User: A lone histidine sits among acidic and aliphatic residues at this site on a bacterial ArsR family transcriptional regulator. What suits a nanobody there?

Target: MDADKPICGRLPDSQFVELAVEVFGMLADATRVRIILALRDAGELSVNHLADILDKQPAAVSQHLAKLRLARIVATRQDGQRVFYRLENEHASRLVTDAIFQAEHSLGGTPRHHHASATAETEASA

Starting nanobody: EVQLVESGGGLVQAGGSLRLSCAASGFTYVVVYTGWYRQAPGKQRVVVASIRLFDRIKYSNSVKGRFTISRDNAKNTVYLQMNSLKPEDTAVYYCAKEVYSRVPGGGEKYIYWGQGTQVTVSS

This is the structural model for those sequences.
Amino acid sequence: MDADKPICGRLPDSQFVELAVEVFGMLADATRVRIILALRDAGELSVNHLADILDKQPAAVSQHLAKLRLARIVATRQDGQRVFYRLENEHASRLVTDAIFQAEHSLGGTPRHHHASATAETEASA
Amino acid sequence: EVQLVESGGGLVQAGGSLRLSCAASGFTYVVVYTGWYRQAPGKQRVVVASIRLFDRIKYSNSVKGRFTISRDNAKNTVYLQMNSLKPEDTAVYYCAKEVYSRVPGGGEKYIYWGQGTQVTVSS
């Protein structure tokens, strides 16, 4: 048995890989993606604000928010009887943004950011 | 300080077109709704078109098919393209934006109004 810690210290712990898959599972839904983008842009929103913005029933939005909260993508803050939701951190919104850019690239043909990576000046800078 | 500046109004013949712009400056808030309103003399201000996050758009029946609302995210500007203008479209047109604060306790919604731009459609 390898007693060294290369598995513990160098490779991702299998627990974190499984947690990452859970995050991708949460992002594989259009309503949850829109919730994440709305929260990124607004900071904090209630269920009723999100329902209005998304044109969905509050109960449906609440079910999505419950999933996002269990996945630790959103957090809550109470203000009296009102509950406000916010992104736990920037990571889910960055993943969503990158996925949108990838989707745009797949449909639009030539990538908008394509130019700089191919130039000799860029390679000399790197 | 948030400021909303409408532009693009003026005098135009019936059947003509105008494009209004609503540009925002001093931004420290997130805009979740932009609405175009109009107020004819002696009348109440009414909504004619609106756009929300994710490009959810609504029009009043009186302008549907003739007016088009759009957004240019790069310029932070919302437009109202007004085609097939009629004398009854004559009004002061206002831009309004609903925003949420980004500060702690920021569940509060604010509405800001522009100063308005005159649109006059002659027969």

Expert: Comparing each nanobody mutant with the working design, the best so far, gives clues. All structures and binding changes here are computed predictions, not observations.

User: How does R52H/G105E change binding?

Expert: It erodes predicted binding. The binder gives up Arg52's salt bridge to target Asp52, and Gly105 becomes an acid near target Glu44. Either could hurt, but the mutant has no reliable pose to inspect.

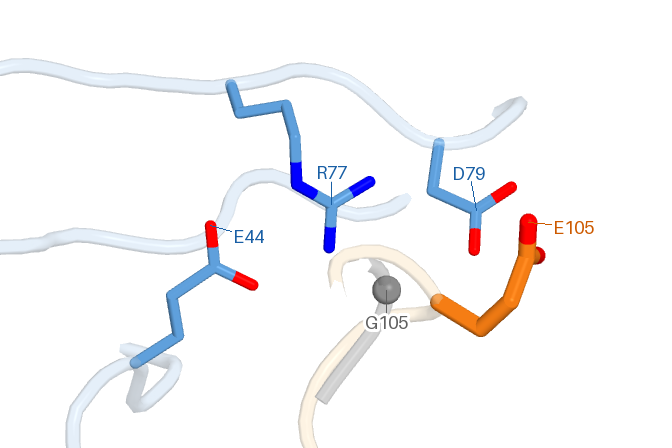
G105E on the earlier pose, with the old residue gray, the new orange, and target Glu44, Arg77 and Asp79 blue. Dashes in these pictures mark polar contacts in a single prediction; the text counts only contacts that most of the models share.

User: What is the net effect of L53I?

Expert: Essentially none is predicted. In CDR2, Leu53 rests against target Ala38 and Ile53; isoleucine, in a different pose, keeps only the latter contact. Leucine stays.

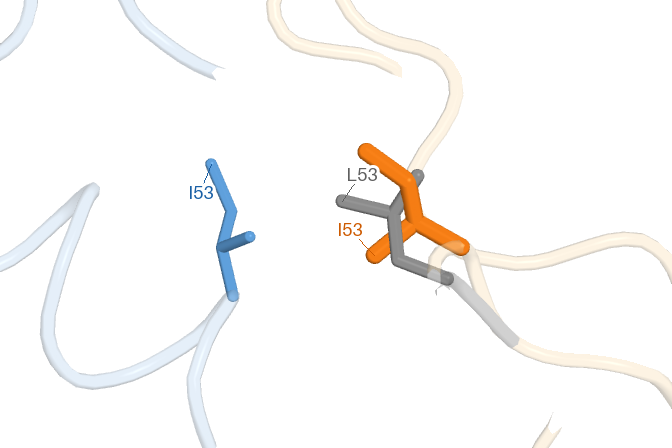
L53I on the new pose, beside target Ile53.

User: True or false: Y100R/R102E binds less tightly.

Expert: True, as modelled. In CDR3, Tyr100 lies against target Leu45 and His49, while Arg102 hydrogen-bonds to the backbone of target Asp41. Removing both the ring and the donor may explain why no dependable pose emerges.

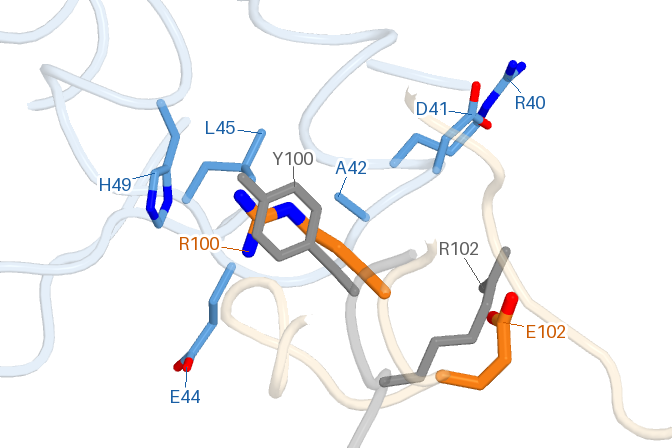
Y100R/R102E on the earlier pose, near target Asp41, Leu45 and His49.

User: What does F54V/Y100E do?

Expert: It weakens predicted binding, leaving the pose uncertain. Binder Phe54 covers target Arg34, Leu37, Ala38 and Leu54. Valine offers less surface, and Glu100 brings negative charge toward an acidic site, so both are suspects.

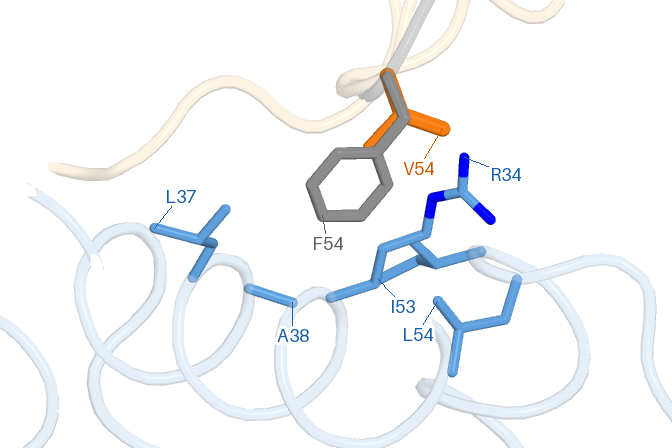
F54V on the earlier pose, near target Arg34, Leu37, Ala38 and Leu54.

User: Does P104G/G105P raise, lower or preserve binding?

Expert: It preserves predicted binding and is not kept. Binder position 104 makes no lasting contact either way. Pro105 gains a backbone hydrogen bond to target Arg77 in a shifted pose, without evident benefit.

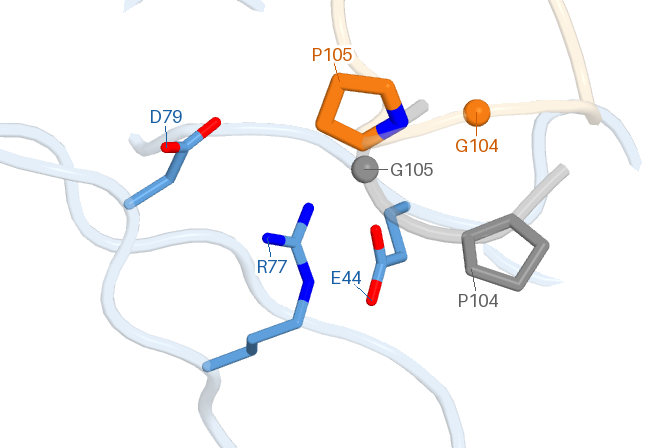
P104G/G105P with target Glu44, Arg77 and Asp79.

User: How does D55G affect the bound state?

Expert: The modelled complex is stabilised, and this becomes the working design. Neither residue holds a target contact. As the pose shifts, binder Arg52 meets the target's own Asp55, while binder Leu53 and Tyr100 leave target Ile53 and Leu45. Less charge repulsion or a freer CDR2 turn might explain the gain.

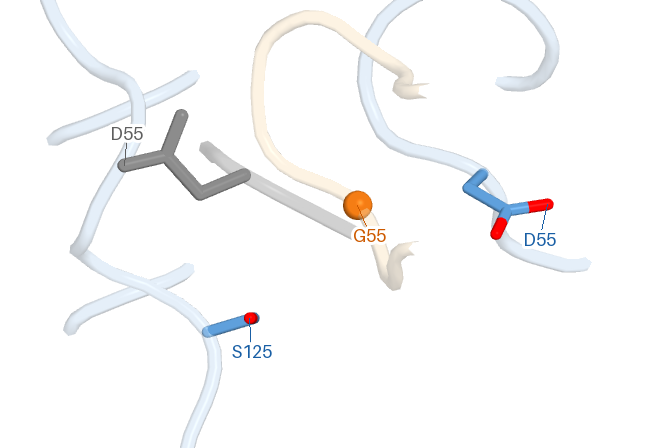
D55G on the new pose, with target Asp55 and Ser125.

User: How does G55H/G105Y change binding?

Expert: It is expected to erode it. In the working design, Gly105's backbone hydrogen-bonds to target Glu44 and His49. Tyrosine loses those bonds, perhaps through bulk, and binder His55 adds no steady contact.

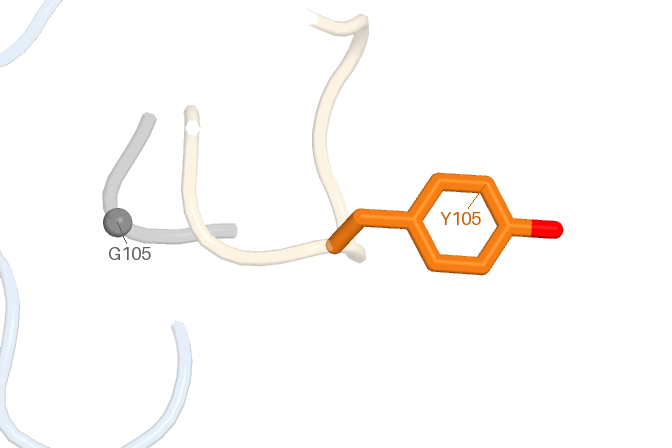
G105Y on the new pose, with no target residue close enough to draw.

User: What is the net effect of F54N/R102G?

Expert: A predicted loss. Binder position 54 trades packing against target Arg34, Ile53 and Leu54 for a hydrogen bond to target Asp55. Gly102 loses arginine's bond to the target backbone, so the costs cannot be separated.

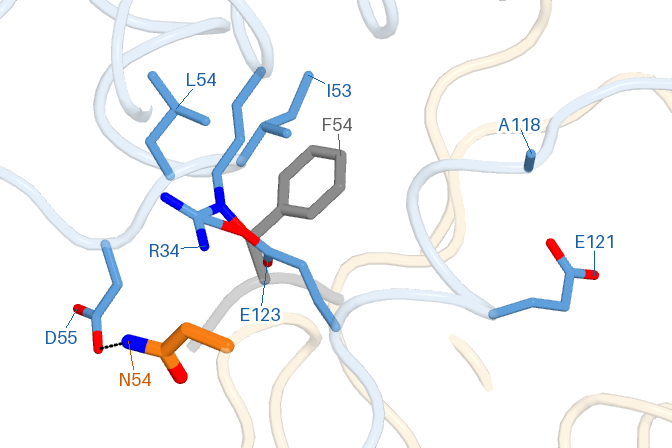
F54N with target Arg34, Ile53, Leu54 and Asp55.

User: True or false: F54D loosens binding.

Expert: True, and by a large predicted margin, with no credible pose. The ring's packing is gone, and a carboxylate near target Asp55 probably adds repulsion.

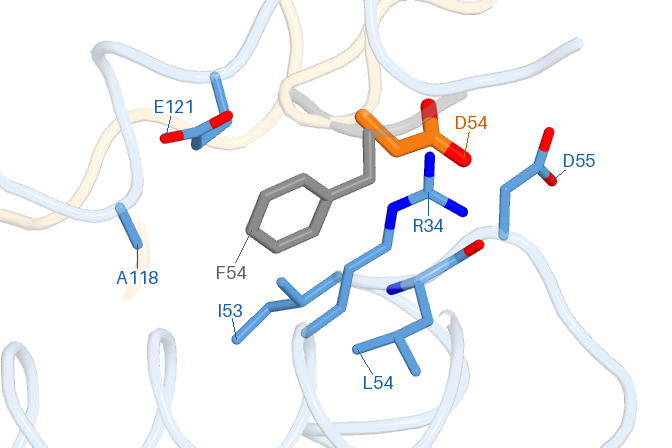
F54D on the earlier pose, near target Arg34, Ile53, Leu54 and Asp55.

User: What does R56L do?

Expert: It weakens computed binding. Either residue only grazes target Asp55, though binder Arg52 stops packing there in the mutant. Arg56's charge may attract this acidic patch even without close contact.

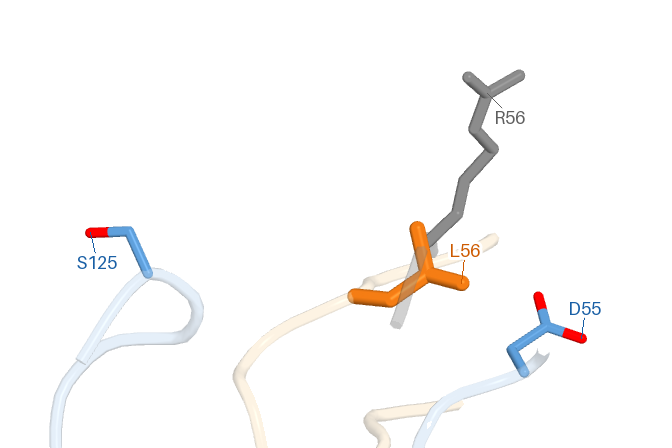
R56L with target Asp55 and Ser125.

User: Does V30I/F54S raise, lower or preserve binding?

Expert: It raises predicted binding, and both mutations carry forward. In CDR1, Val30 touches only target Ala42, whereas isoleucine also reaches Ala38, Asp41 and Ile53. Binder Ser54 swaps the ring's contacts for a hydrogen bond to target Asp55, a natural partner for a hydroxyl. Either mutation could drive the gain.

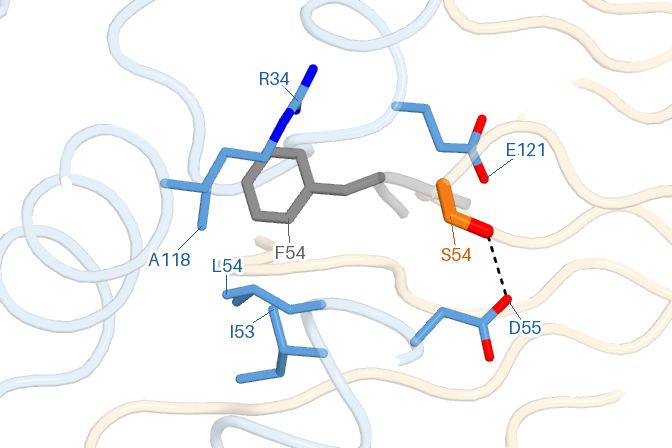
F54S with target Arg34, Ile53, Leu54 and Asp55.

User: How does T28L affect the bound state?

Expert: Its modelled stability is about the same, so Thr28 stays. This CDR1 position seems peripheral: threonine has no steady contact, and leucine merely brushes target Thr122.

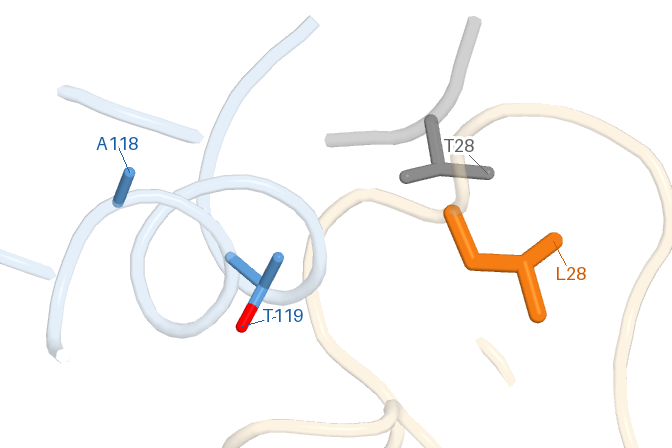
T28L with target Ala118 and Thr119.

User: How does Y29G/I30V change binding?

Expert: It boosts predicted binding and becomes the working design. Gly29 sheds tyrosine's faint contacts with the target's tail, and the restored Val30 keeps target Ala38 and Ile53. The pose shifts, returning binder Tyr100 to target Leu45 and moving Arg102's backbone partner from target Asp41 to Arg40. A slimmer CDR1 may let CDR3 settle better.

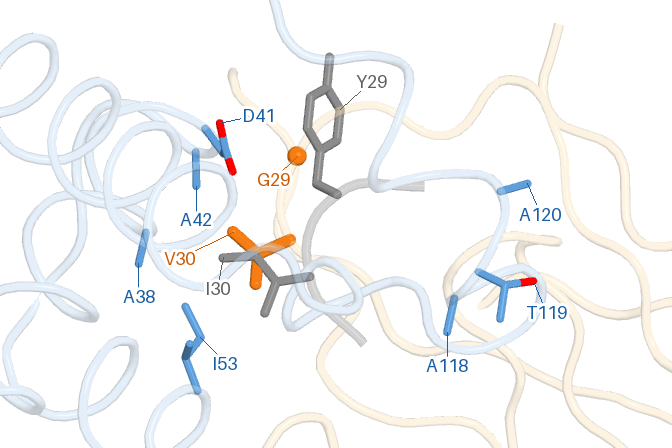
Y29G/I30V with target Ala38, Asp41, Ala42 and Ile53.

User: What is the net effect of G29R/G107S?

Expert: A large predicted loss, with no trustworthy pose. Binder Gly29 skims target Asp41, and Gly107 pairs backbone to backbone with target Glu44. Side chains at either spot may obstruct that close approach.

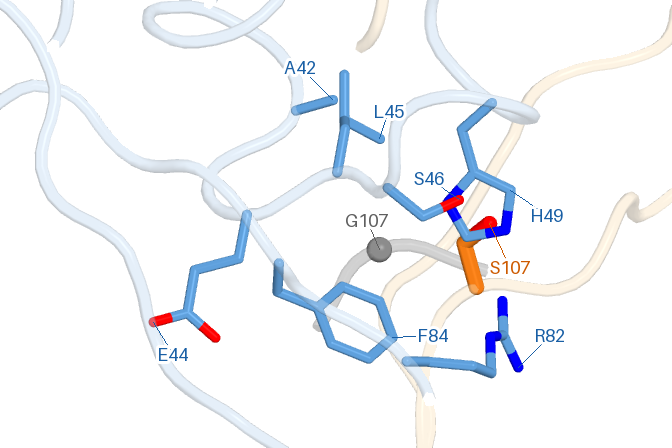
G107S on the earlier pose, near target Glu44, Leu45 and His49.

User: True or false: R102T/G107W binds less tightly.

Expert: True, far less in the prediction, and its placement is unresolved. Threonine probably cannot reach the backbone of target Arg40 as Arg102 does, and tryptophan may disrupt the pairing with target Glu44.

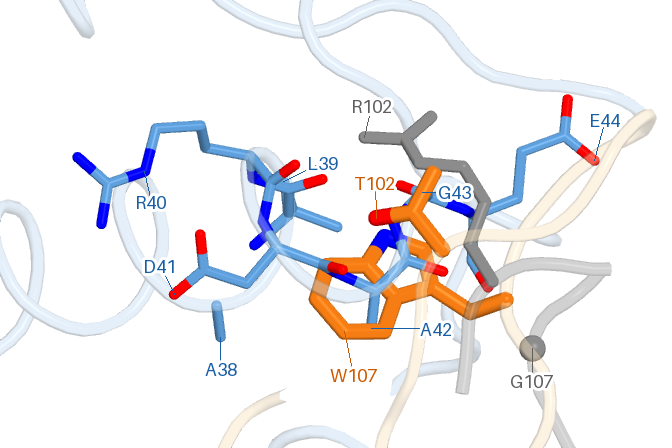
R102T/G107W on the earlier pose, along target Ala38 through Glu44.

User: What does R102Y do alone?

Expert: It greatly weakens predicted binding, leaving no reliable pose. Arg102 lies along target Ala42 and Gly43 while bonding to the backbone at a helix end, where exposed carbonyls generally welcome positive charge. A rigid, neutral ring seems a poor substitute.

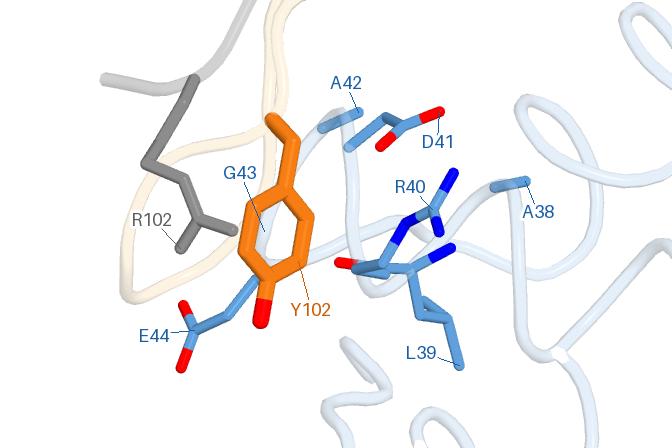
R102Y on the earlier pose, along target Ala38 through Glu44.

User: Does R52H/R102Y raise, lower or preserve binding?

Expert: It lowers predicted binding. Binder His52 keeps a hydrogen bond to the target backbone but loses arginine's salt bridges to target Asp52 and Asp55. Tyr102 rests on target Gly43 and Glu44 without the bond to Arg40. The contacts do not explain why the drop is smaller than with R102Y alone.

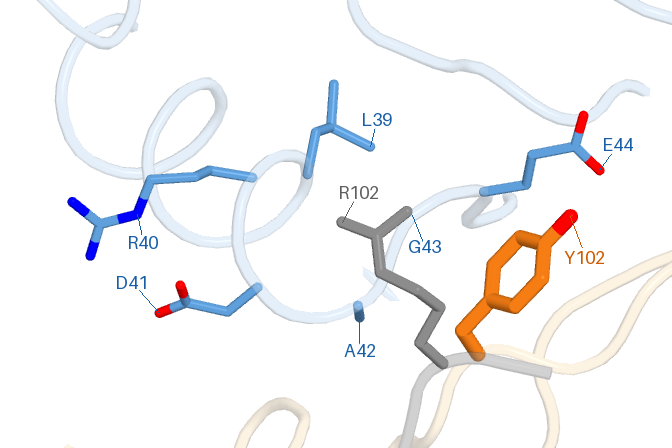
R102Y with target Leu39 through Glu44.

User: How does Y100L/R102K affect the bound state?

Expert: The modelled complex is strongly destabilised, with no clear pose. Binder Tyr100 contacts target Leu45, His49 and Ile53 and hydrogen-bonds to Asp52. Leucine lacks its ring and hydroxyl, and lysine lacks arginine's broad donor group. Keeping only hydrophobicity and charge at this pair appears insufficient.

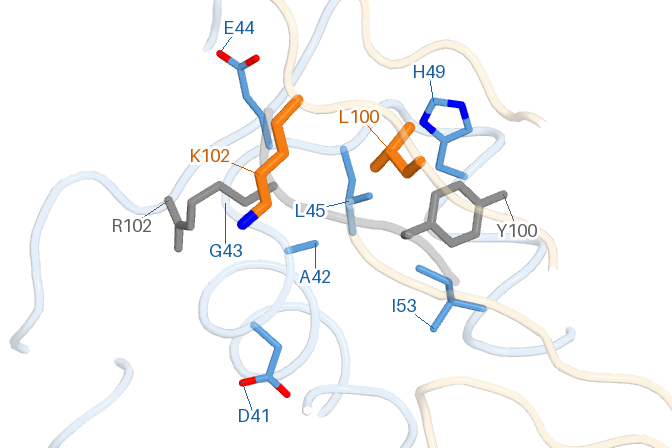
Y100L/R102K on the earlier pose, near target Ala42, Leu45, His49 and Ile53.

User: Which design is best overall, and what does this target want?

Expert: The Y29G/F54S/D55G nanobody, predicted to bind far better than the start: EVQLVESGGGLVQAGGSLRLSCAASGFTGVVVYTGWYRQAPGKQRVVVASIRLSGRIKYSNSVKGRFTISRDNAKNTVYLQMNSLKPEDTAVYYCAKEVYSRVPGGGEKYIYWGQGTQVTVSS

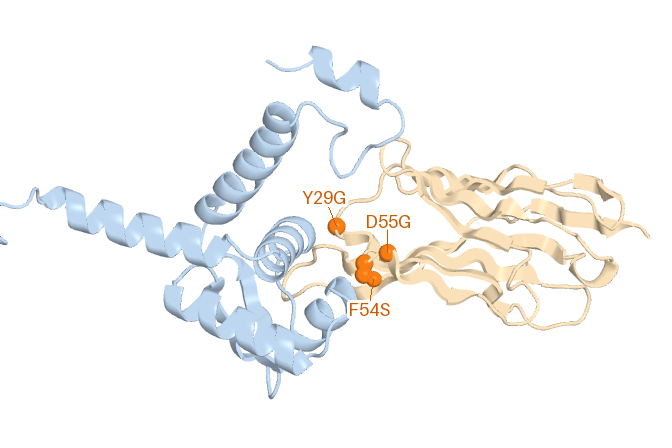
The final complex, with the target pale blue, the binder pale orange and the changed side chains as orange spheres.

The predictions favor a CDR2 that complements target Asp52 and Asp55: arginines at 52 and 56, a small hydrogen-bonding serine at 54, and glycine rather than aspartate at 55. In CDR1, they favor a compact Gly29, with Val30 and Val32 against target Ile53. Ser54 and Gly29 are supported only in combination with other mutations.

In CDR3, they favor aromatic Tyr100 against target Leu45 and His49, Arg102 at the helix end, and Lys109 paired with target Asp52. Gly105 and Gly107 bond through their backbones, and proline appears tolerated at 105 alongside P104G.

Avoid acids facing this acidic site, replacement of the interface arginines or Tyr100, and bulky side chains where the loop backbone meets the target.